# Designing a minibinder for a nucleoside 2-deoxyribosyltransferase like protein

The target is a nucleoside 2-deoxyribosyltransferase like protein from Pseudomonadota.

Target sequence: MPLRHCLSVALLLLSAWASAAPSVTIASPAPLPADDARPRVFLAGSIDNGRATDWQAEVSAALADMDVIILNPRRADWNPAWQSSTDEPEFVRQVRWELEALEQSDVVLMYFAPGSQSPITLLEFGLHAREGKLLVAAPEGFWRKGNVDITADHYGVPRFATLSSLIQATRMRLNALAAQRGDATDTNTTAGNDPAQVH

Starting minibinder: MSLKEYAESSAYIIFGLIESDPSLSPEDVLEEMEEAMAEFKEIGENGKGFSEEEKQFFRFLYEALKEIYERYKRNQ

Here is the predicted structure of the unmutated complex.
Amino acid sequence: MPLRHCLSVALLLLSAWASAAPSVTIASPAPLPADDARPRVFLAGSIDNGRATDWQAEVSAALADMDVIILNPRRADWNPAWQSSTDEPEFVRQVRWELEALEQSDVVLMYFAPGSQSPITLLEFGLHAREGKLLVAAPEGFWRKGNVDITADHYGVPRFATLSSLIQATRMRLNALAAQRGDATDTNTTAGNDPAQVH
Amino acid sequence: MSLKEYAESSAYIIFGLIESDPSLSPEDVLEEMEEAMAEFKEIGENGKGFSEEEKQFFRFLYEALKEIYERYKRNQ
């Protein structure tokens, strides 16, 4: 076999590994799993009725190799004609889903996209800033960056300059949680190739 | 499965493809493996355009293929 064939096979196998990503994304309004001990990350930030850049997809791809649950409030089937009202059943369903998902999350990745106003993200920031699970980025161009940064510093919320650095910090936090949970329950060290029972 | 376990399985696939080629003598198999190992090691250490996880795959692949290579060489 020529040498370039071995490299081509290795690249194909690497591509297959990336396509078999261990993360699970649960998008609104899919039911939240009750009996799954994997770390959970909620993707908080502007959606703008679907008009904002789909940074949630970028984050999901960047976390795809991790054994985590990604809670994504961005719905592909969102109807911008739905009223923001207690009289609109789909709006109520979405808000309730978001509240429950935020409560269940271990980490909240909060991104204030440049050029967005993100009023619901600001509400969520206020609700969760004191819980120790919020990681926030309000880059230059977010209209209330100063309020977010000062409030984050006041409550000890780690803040980041870019989506890229926010993602990296989120990965570190999720890895730390997985290690704590894996050290307590997942003993996949094997003498003789016996897999440890986990969960 | 872990990335390490996946790379170990991948090394067996690559070895199987090299060894199953009827045109290769045992010496040719060793040479093909040495060339593959050198390239995988270089990518794992210095591969431009690869993420850190991708470079780690090539480092695990190198080590796994090296272990297979040494066993094969002893049996010749």

All structures and binding outcomes here are computed predictions, and none has been measured.

## The face toward the target's first helix

What happens when the binder takes p.Glu32Tyr, p.Phe40Leu and p.Phe58Val together? Its Glu32 only grazes the target's first residues, while Phe40 covers target Cys6, Leu7 and Ala10, and Phe58 meets Leu7, Ala10, Leu11 and Leu14. Predicted affinity falls, and the starting design stays. No reliable binding arrangement emerges, perhaps because shrinking both aromatic side chains leaves this hydrophobic surface poorly covered.

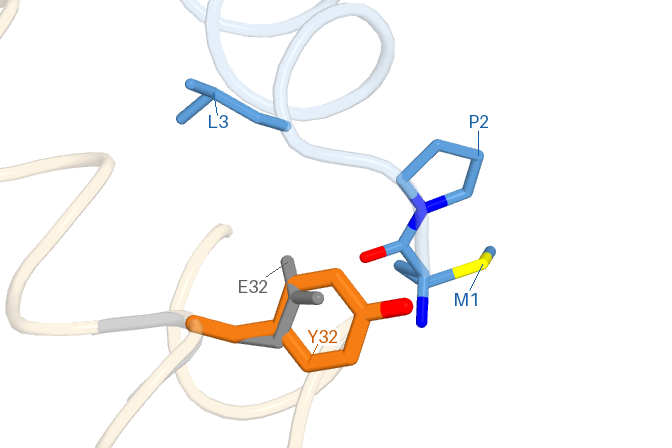
The change p.Glu32Tyr, overlaid on the earlier pose near target Met1, Pro2 and Leu3, with the old side chain gray, the new one orange and target residues blue. Each close-up shows one of several predicted models, with close polar atoms joined by dashes; the text goes by what most predictions agree on, which may be fewer bonds.

How does the binder fare with p.Gly16Ala, p.Leu17Glu and p.Phe57Tyr? In helix 1, Gly16 has no steady partner and Leu17 touches target Val9; in helix 3, Phe57 rests on target Leu14. Predicted affinity rises, and all three changes enter the best design so far. Ala16 reaches target Ser164, Glu17 hydrogen-bonds to target His5 and Gln168, and Tyr57 keeps the Leu14 contact. The new polar bonds may help, as may alanine's preference for helices, but their shares cannot be separated.

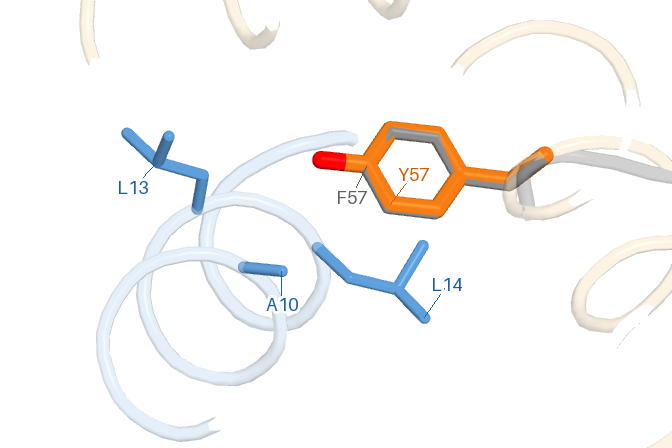
The change p.Phe57Tyr near target Ala10, Leu13 and Leu14, with the old binder overlaid on the new pose.

What follows from p.Ile14Met, p.Ile18Val and p.Tyr57Trp? Binder Ile14 lies against target Cys6, Val9 and Ala10, Ile18 against Cys6, and Tyr57 against Leu14. The combination is expected to reduce affinity and is set aside. Trp57 adds contacts, including a hydrogen bond to the target's Ala10 backbone, but Met14 retains only Ala10 and Val18 moves to target Pro2. Binder Glu17 also loses its bond to His5. Losses along helix 1 may outweigh what the larger ring gains.

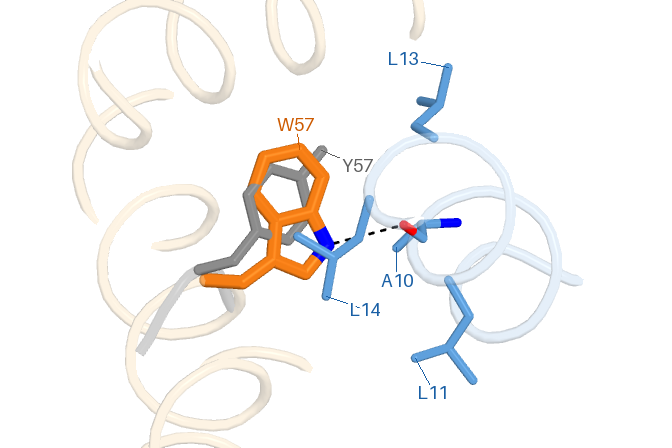
The change p.Tyr57Trp beside target Ala10, Leu11, Leu13 and Leu14.

## Helix 1 and the target surface around Ser164

Where do p.Ile13Val and p.Glu19Lys lead? Binder Ile13 touches target Leu13 and Arg171, while Glu19 lies against target Thr162 and hydrogen-bonds to Ser164. Predicted affinity falls, so neither is kept. Val13 no longer reaches Arg171, and Lys19 finds no lasting partner. Lysine cannot accept a hydrogen bond from serine as a carboxylate can, which may explain part of the decline.

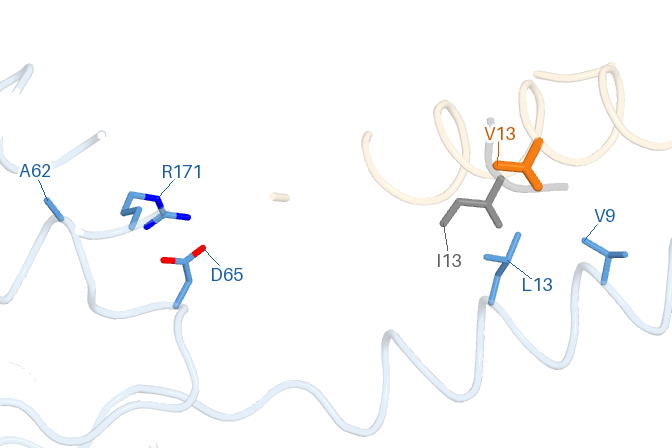
The change p.Ile13Val among target Val9, Leu13, Ala62, Asp65 and Arg171.

What about shortening two acidic side chains with p.Glu19Asp and p.Glu54Asp? Binder Glu19 contacts target Thr162 and Ser164, and Glu54, in helix 3, touches target Leu14. Predicted affinity rises sharply, and both join the best design so far. Asp19 keeps the hydrogen bond to Ser164, and Asp54 still meets Leu14. Binder Ser20 now reaches Ser164 too, and Ile13 gains target Ala62. Helix 1 may sit more snugly, though neither change is tested alone.

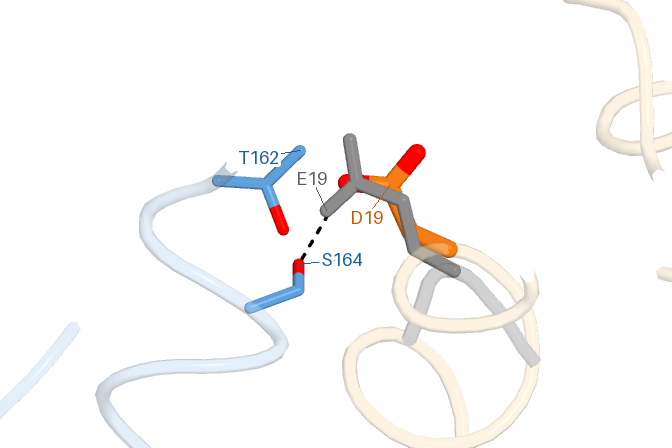
The change p.Glu19Asp beside target Thr162 and Ser164.

How do p.Ala16Gln and p.Leu61Val affect the interface? Binder Ala16 sits against target Ser164, and Leu61, in helix 3, just brushes target Ala10. A steep fall in predicted affinity rules the pair out. Neither new residue holds a steady contact, and binder Ser9 loses its hydrogen bond to the target's Ala61 backbone. Glutamine may be too long for alanine's place, or valine may support the binder's fold less well.

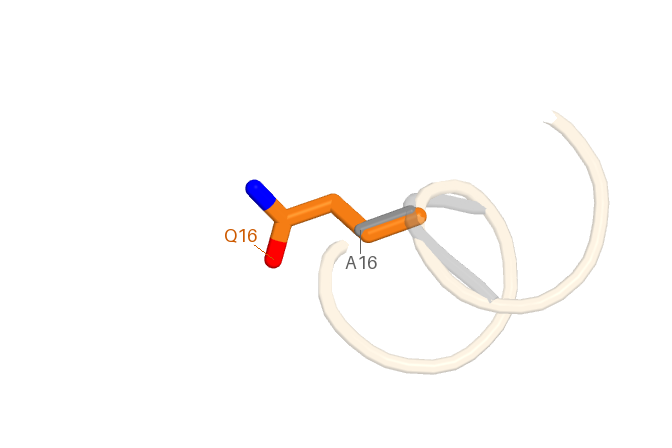
The change p.Ala16Gln, with the old binder overlaid on the new pose and no target residue near enough to draw.

What is the effect of p.Ala16Val, p.Glu39Gln and p.Phe58His? Binder Ala16 meets target Ser164, Glu39 in helix 2 meets Leu7, and Phe58 covers Leu7, Ala10 and Leu11. These changes are expected to reduce affinity greatly and are dropped. Val16 adds target Ile167 and Gln39 keeps Leu7, but His58 only skims the hydrophobic patch. A smaller, more polar ring probably suits those leucines poorly, and branched valine may also strain helix 1.

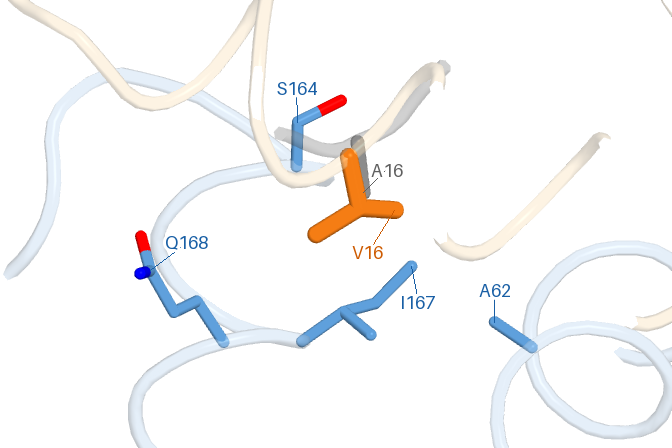
The change p.Ala16Val near target Ala62, Ser164, Ile167 and Gln168.

What do two aromatic replacements, p.Ile13Trp and p.Glu53Phe, bring? Binder Ile13 nestles among target Leu13, Ala62 and Arg171, while Glu53 in helix 3 lightly touches target Trp17. Predicted affinity drops heavily, and both are discarded. The model cannot place this binder with confidence, so its contacts are unknown. Tryptophan may simply be too bulky for the space isoleucine fills.

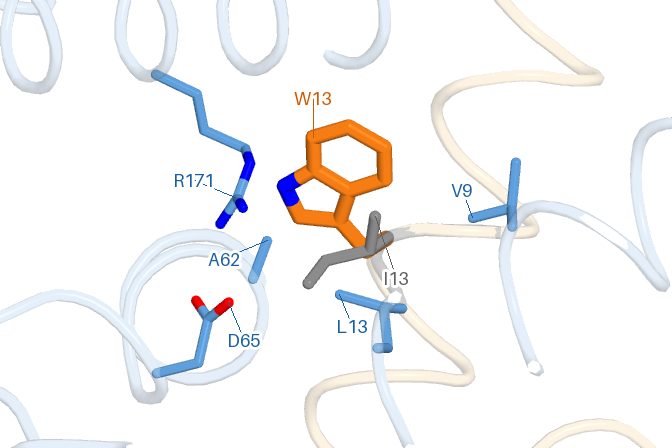
The change p.Ile13Trp, overlaid on the earlier pose near target Leu13, Ala62 and Arg171.

How does the design respond to p.Tyr6Leu and p.Ala36Ser? Binder Tyr6 hydrogen-bonds to the target's Leu13 backbone and touches Trp17, Ala20 and Asp65; Ala36 in helix 2 meets target Cys6. Predicted affinity is about level, and the best design so far stands. Yet the binder adopts a different pose, with Leu6 against target Arg171, Met172 and Asn175, and Ser36 without a steady partner. The tie therefore says little about whether these changes suit the earlier site.

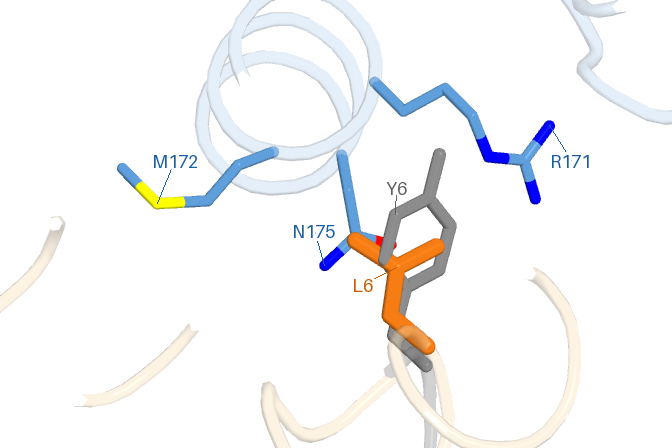
The change p.Tyr6Leu near target Arg171, Met172 and Asn175, with the old binder overlaid on the new pose.

What comes of adding one hydroxyl and removing another, through p.Ala16Ser and p.Tyr57Phe? Binder Ala16 contacts target Ser164, and Tyr57 contacts target Leu14. Predicted affinity falls a long way, and the changes are left behind. Ser16 touches target Gln168 instead, while Phe57 keeps Leu14. Binder Glu17 loses its bond to Gln168, and binder Arg71 its salt bridge to target Glu58. Serine may disturb the neighboring polar contacts, although the lost tyrosine hydroxyl could also matter.

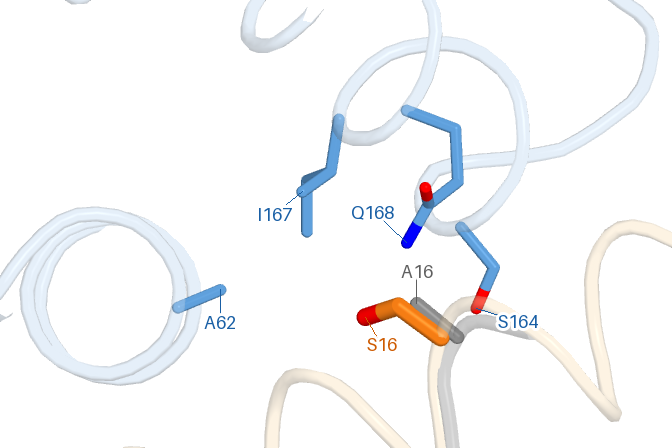
The change p.Ala16Ser near target Ala62, Ser164, Ile167 and Gln168.

## The rim and the contacts of helices 2 and 3

What do p.Glu8Val and p.Arg71Lys do? Binder Glu8, in helix 1, has no regular contact with the target, whereas Arg71, in helix 3, forms a salt bridge with target Glu58. The pair is expected to enhance affinity, and the variant becomes the best design so far. Neither new side chain engages the target steadily, so the contacts do not explain the gain. The salt bridge appears dispensable.

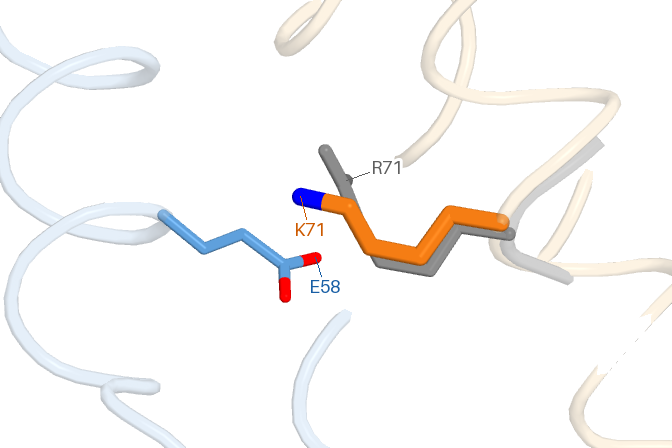
The change p.Arg71Lys near target Glu58.

How do p.Leu24Ser, p.Glu32Arg and p.Tyr57Lys play out? Binder Leu24, in a loop, grazes target Met1, Glu32 rests against that same residue, and Tyr57 lies on target Leu14. Predicted affinity is much lower, so none is retained. The pose shifts: Ser24 loses contact, Arg32 brushes target Cys6, and Lys57 stretches along target Leu14 and Trp17. Binder Glu5 also approaches the like-charged target Asp67. A flexible, charged lysine may be a poor substitute for a ring on this hydrophobic surface.

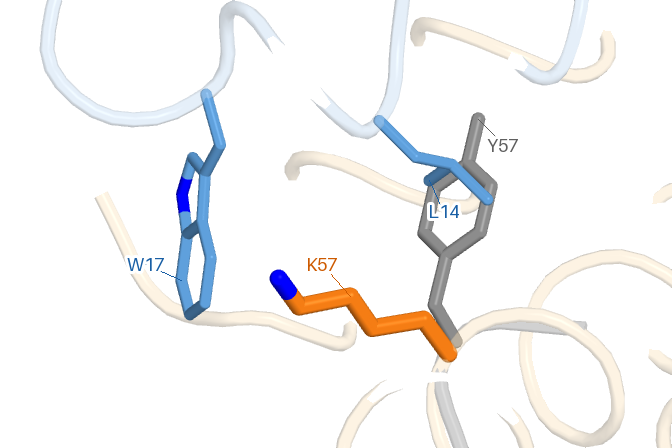
The change p.Tyr57Lys near target Leu14 and Trp17, with the old binder overlaid on the new pose.

What happens to helix 2 with p.Glu35Arg and p.Glu39Asp? Binder Glu35 makes a glancing contact with target Leu3, and Glu39 lies against target Leu7. The expected result is a large loss of affinity, and both are rejected. The binder docks differently, with Asp39 hydrogen-bonding to target Ser165 and the backbone of Ala161 and Thr162, and Arg35 hovering nearby. These bonds apparently fail to compensate for leaving the earlier arrangement.

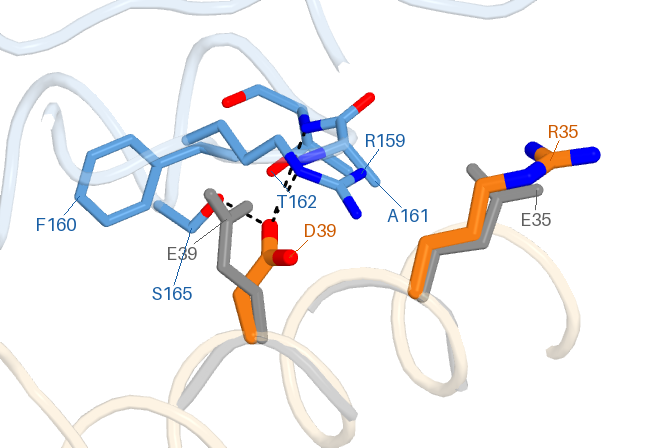
The changes p.Glu39Asp and p.Glu35Arg near target Phe160, Ala161, Thr162 and Ser165, with the old binder overlaid on the new pose.

What results from p.Glu35Gln, p.Ile43Ala and p.Asp54Gln? Binder Glu35 skims target Leu3, Ile43 in helix 2 touches Leu7, and Asp54 touches Leu14. Predicted affinity hardly moves, and the best design so far is unchanged. Gln35 grazes target Arg4, Ala43 nearly loses Leu7, and Gln54 keeps Leu14. Binder Ile14 loses its contacts, while Glu53 gains target Trp17 and Tyr57 bonds to the target's Ala10 backbone. Gains and losses may cancel, and a charge at position 54 seems unnecessary.

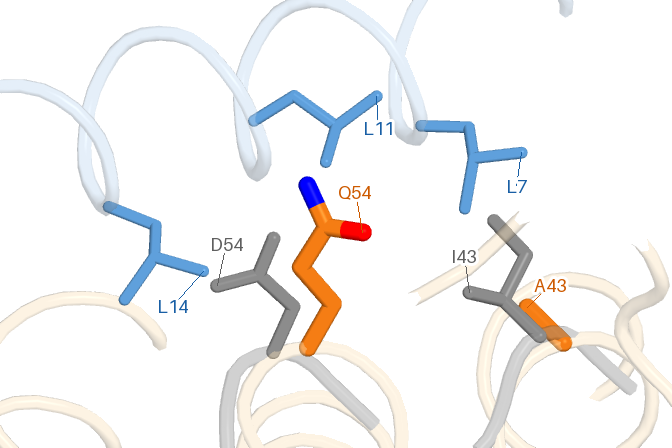
The changes p.Asp54Gln and p.Ile43Ala near target Leu7, Leu11 and Leu14.

How does the binder take p.Phe40Gly and p.Phe58Tyr? Its Phe40 covers target Cys6, Leu7 and Ala10, and Phe58 covers Leu7, Ala10 and Leu11. Predicted affinity plunges, and neither change is adopted. Gly40 makes no steady contact, and Tyr58 retains only Ala10. Removing one ring and adding a polar hydroxyl to the other probably breaks up the hydrophobic cluster around target Leu7.

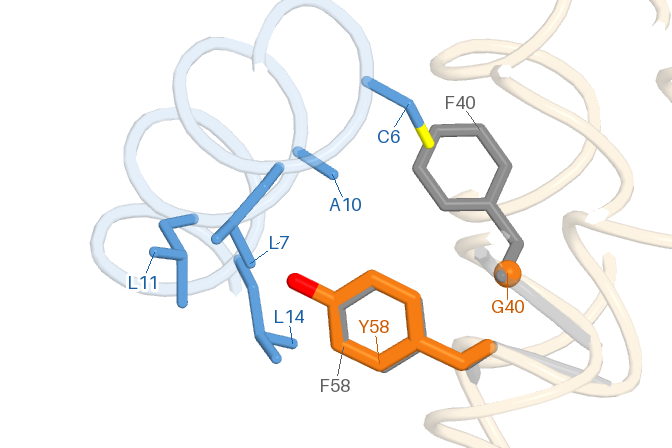
The changes p.Phe58Tyr and p.Phe40Gly beside target Cys6, Leu7, Ala10, Leu11 and Leu14.

## The whole interface

The best design overall carries p.Glu8Val, p.Gly16Ala, p.Leu17Glu, p.Glu19Asp, p.Glu54Asp, p.Phe57Tyr and p.Arg71Lys. Its interface is confidently modelled, and its predicted affinity is far above the starting design's.

Final sequence: MSLKEYAVSSAYIIFAEIDSDPSLSPEDVLEEMEEAMAEFKEIGENGKGFSEEDKQYFRFLYEALKEIYEKYKRNQ

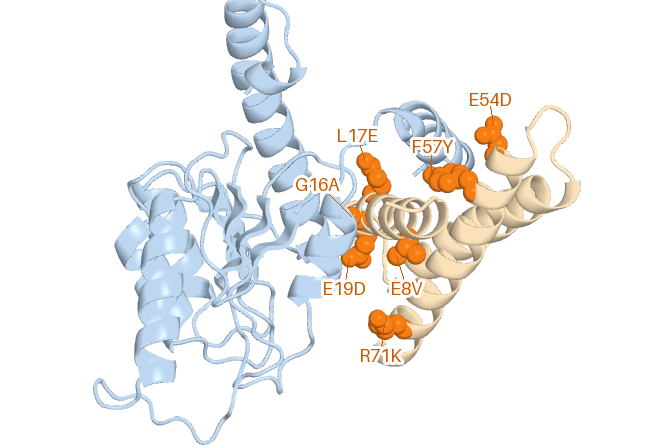
The final complex, with the target pale blue, the binder pale orange and side chains that differ from the start shown as orange spheres.

The predictions favor hydrophobic coverage of the target's first helix, from Cys6 to Trp17. On the binder, that means phenylalanine at 40 and 58, isoleucine at 13, 14 and 18, and tyrosine at 57, with Tyr6 adding a hydrogen bond to the target's backbone. Alongside, they favor a small alanine at binder position 16, glutamate at 17 to bond with target His5 and Gln168, and aspartate at 19 to bond with target Ser164. Binder positions 43 and 54 look more tolerant.

The predictions disfavor smaller or more polar replacements for the two phenylalanines, resizing binder Ile13, replacing Ala16 or Glu39, and lysine at 19 or 57. Because every trial combines changes, these preferences are inferences, best supported where several variants agree, as at binder positions 16 and 58.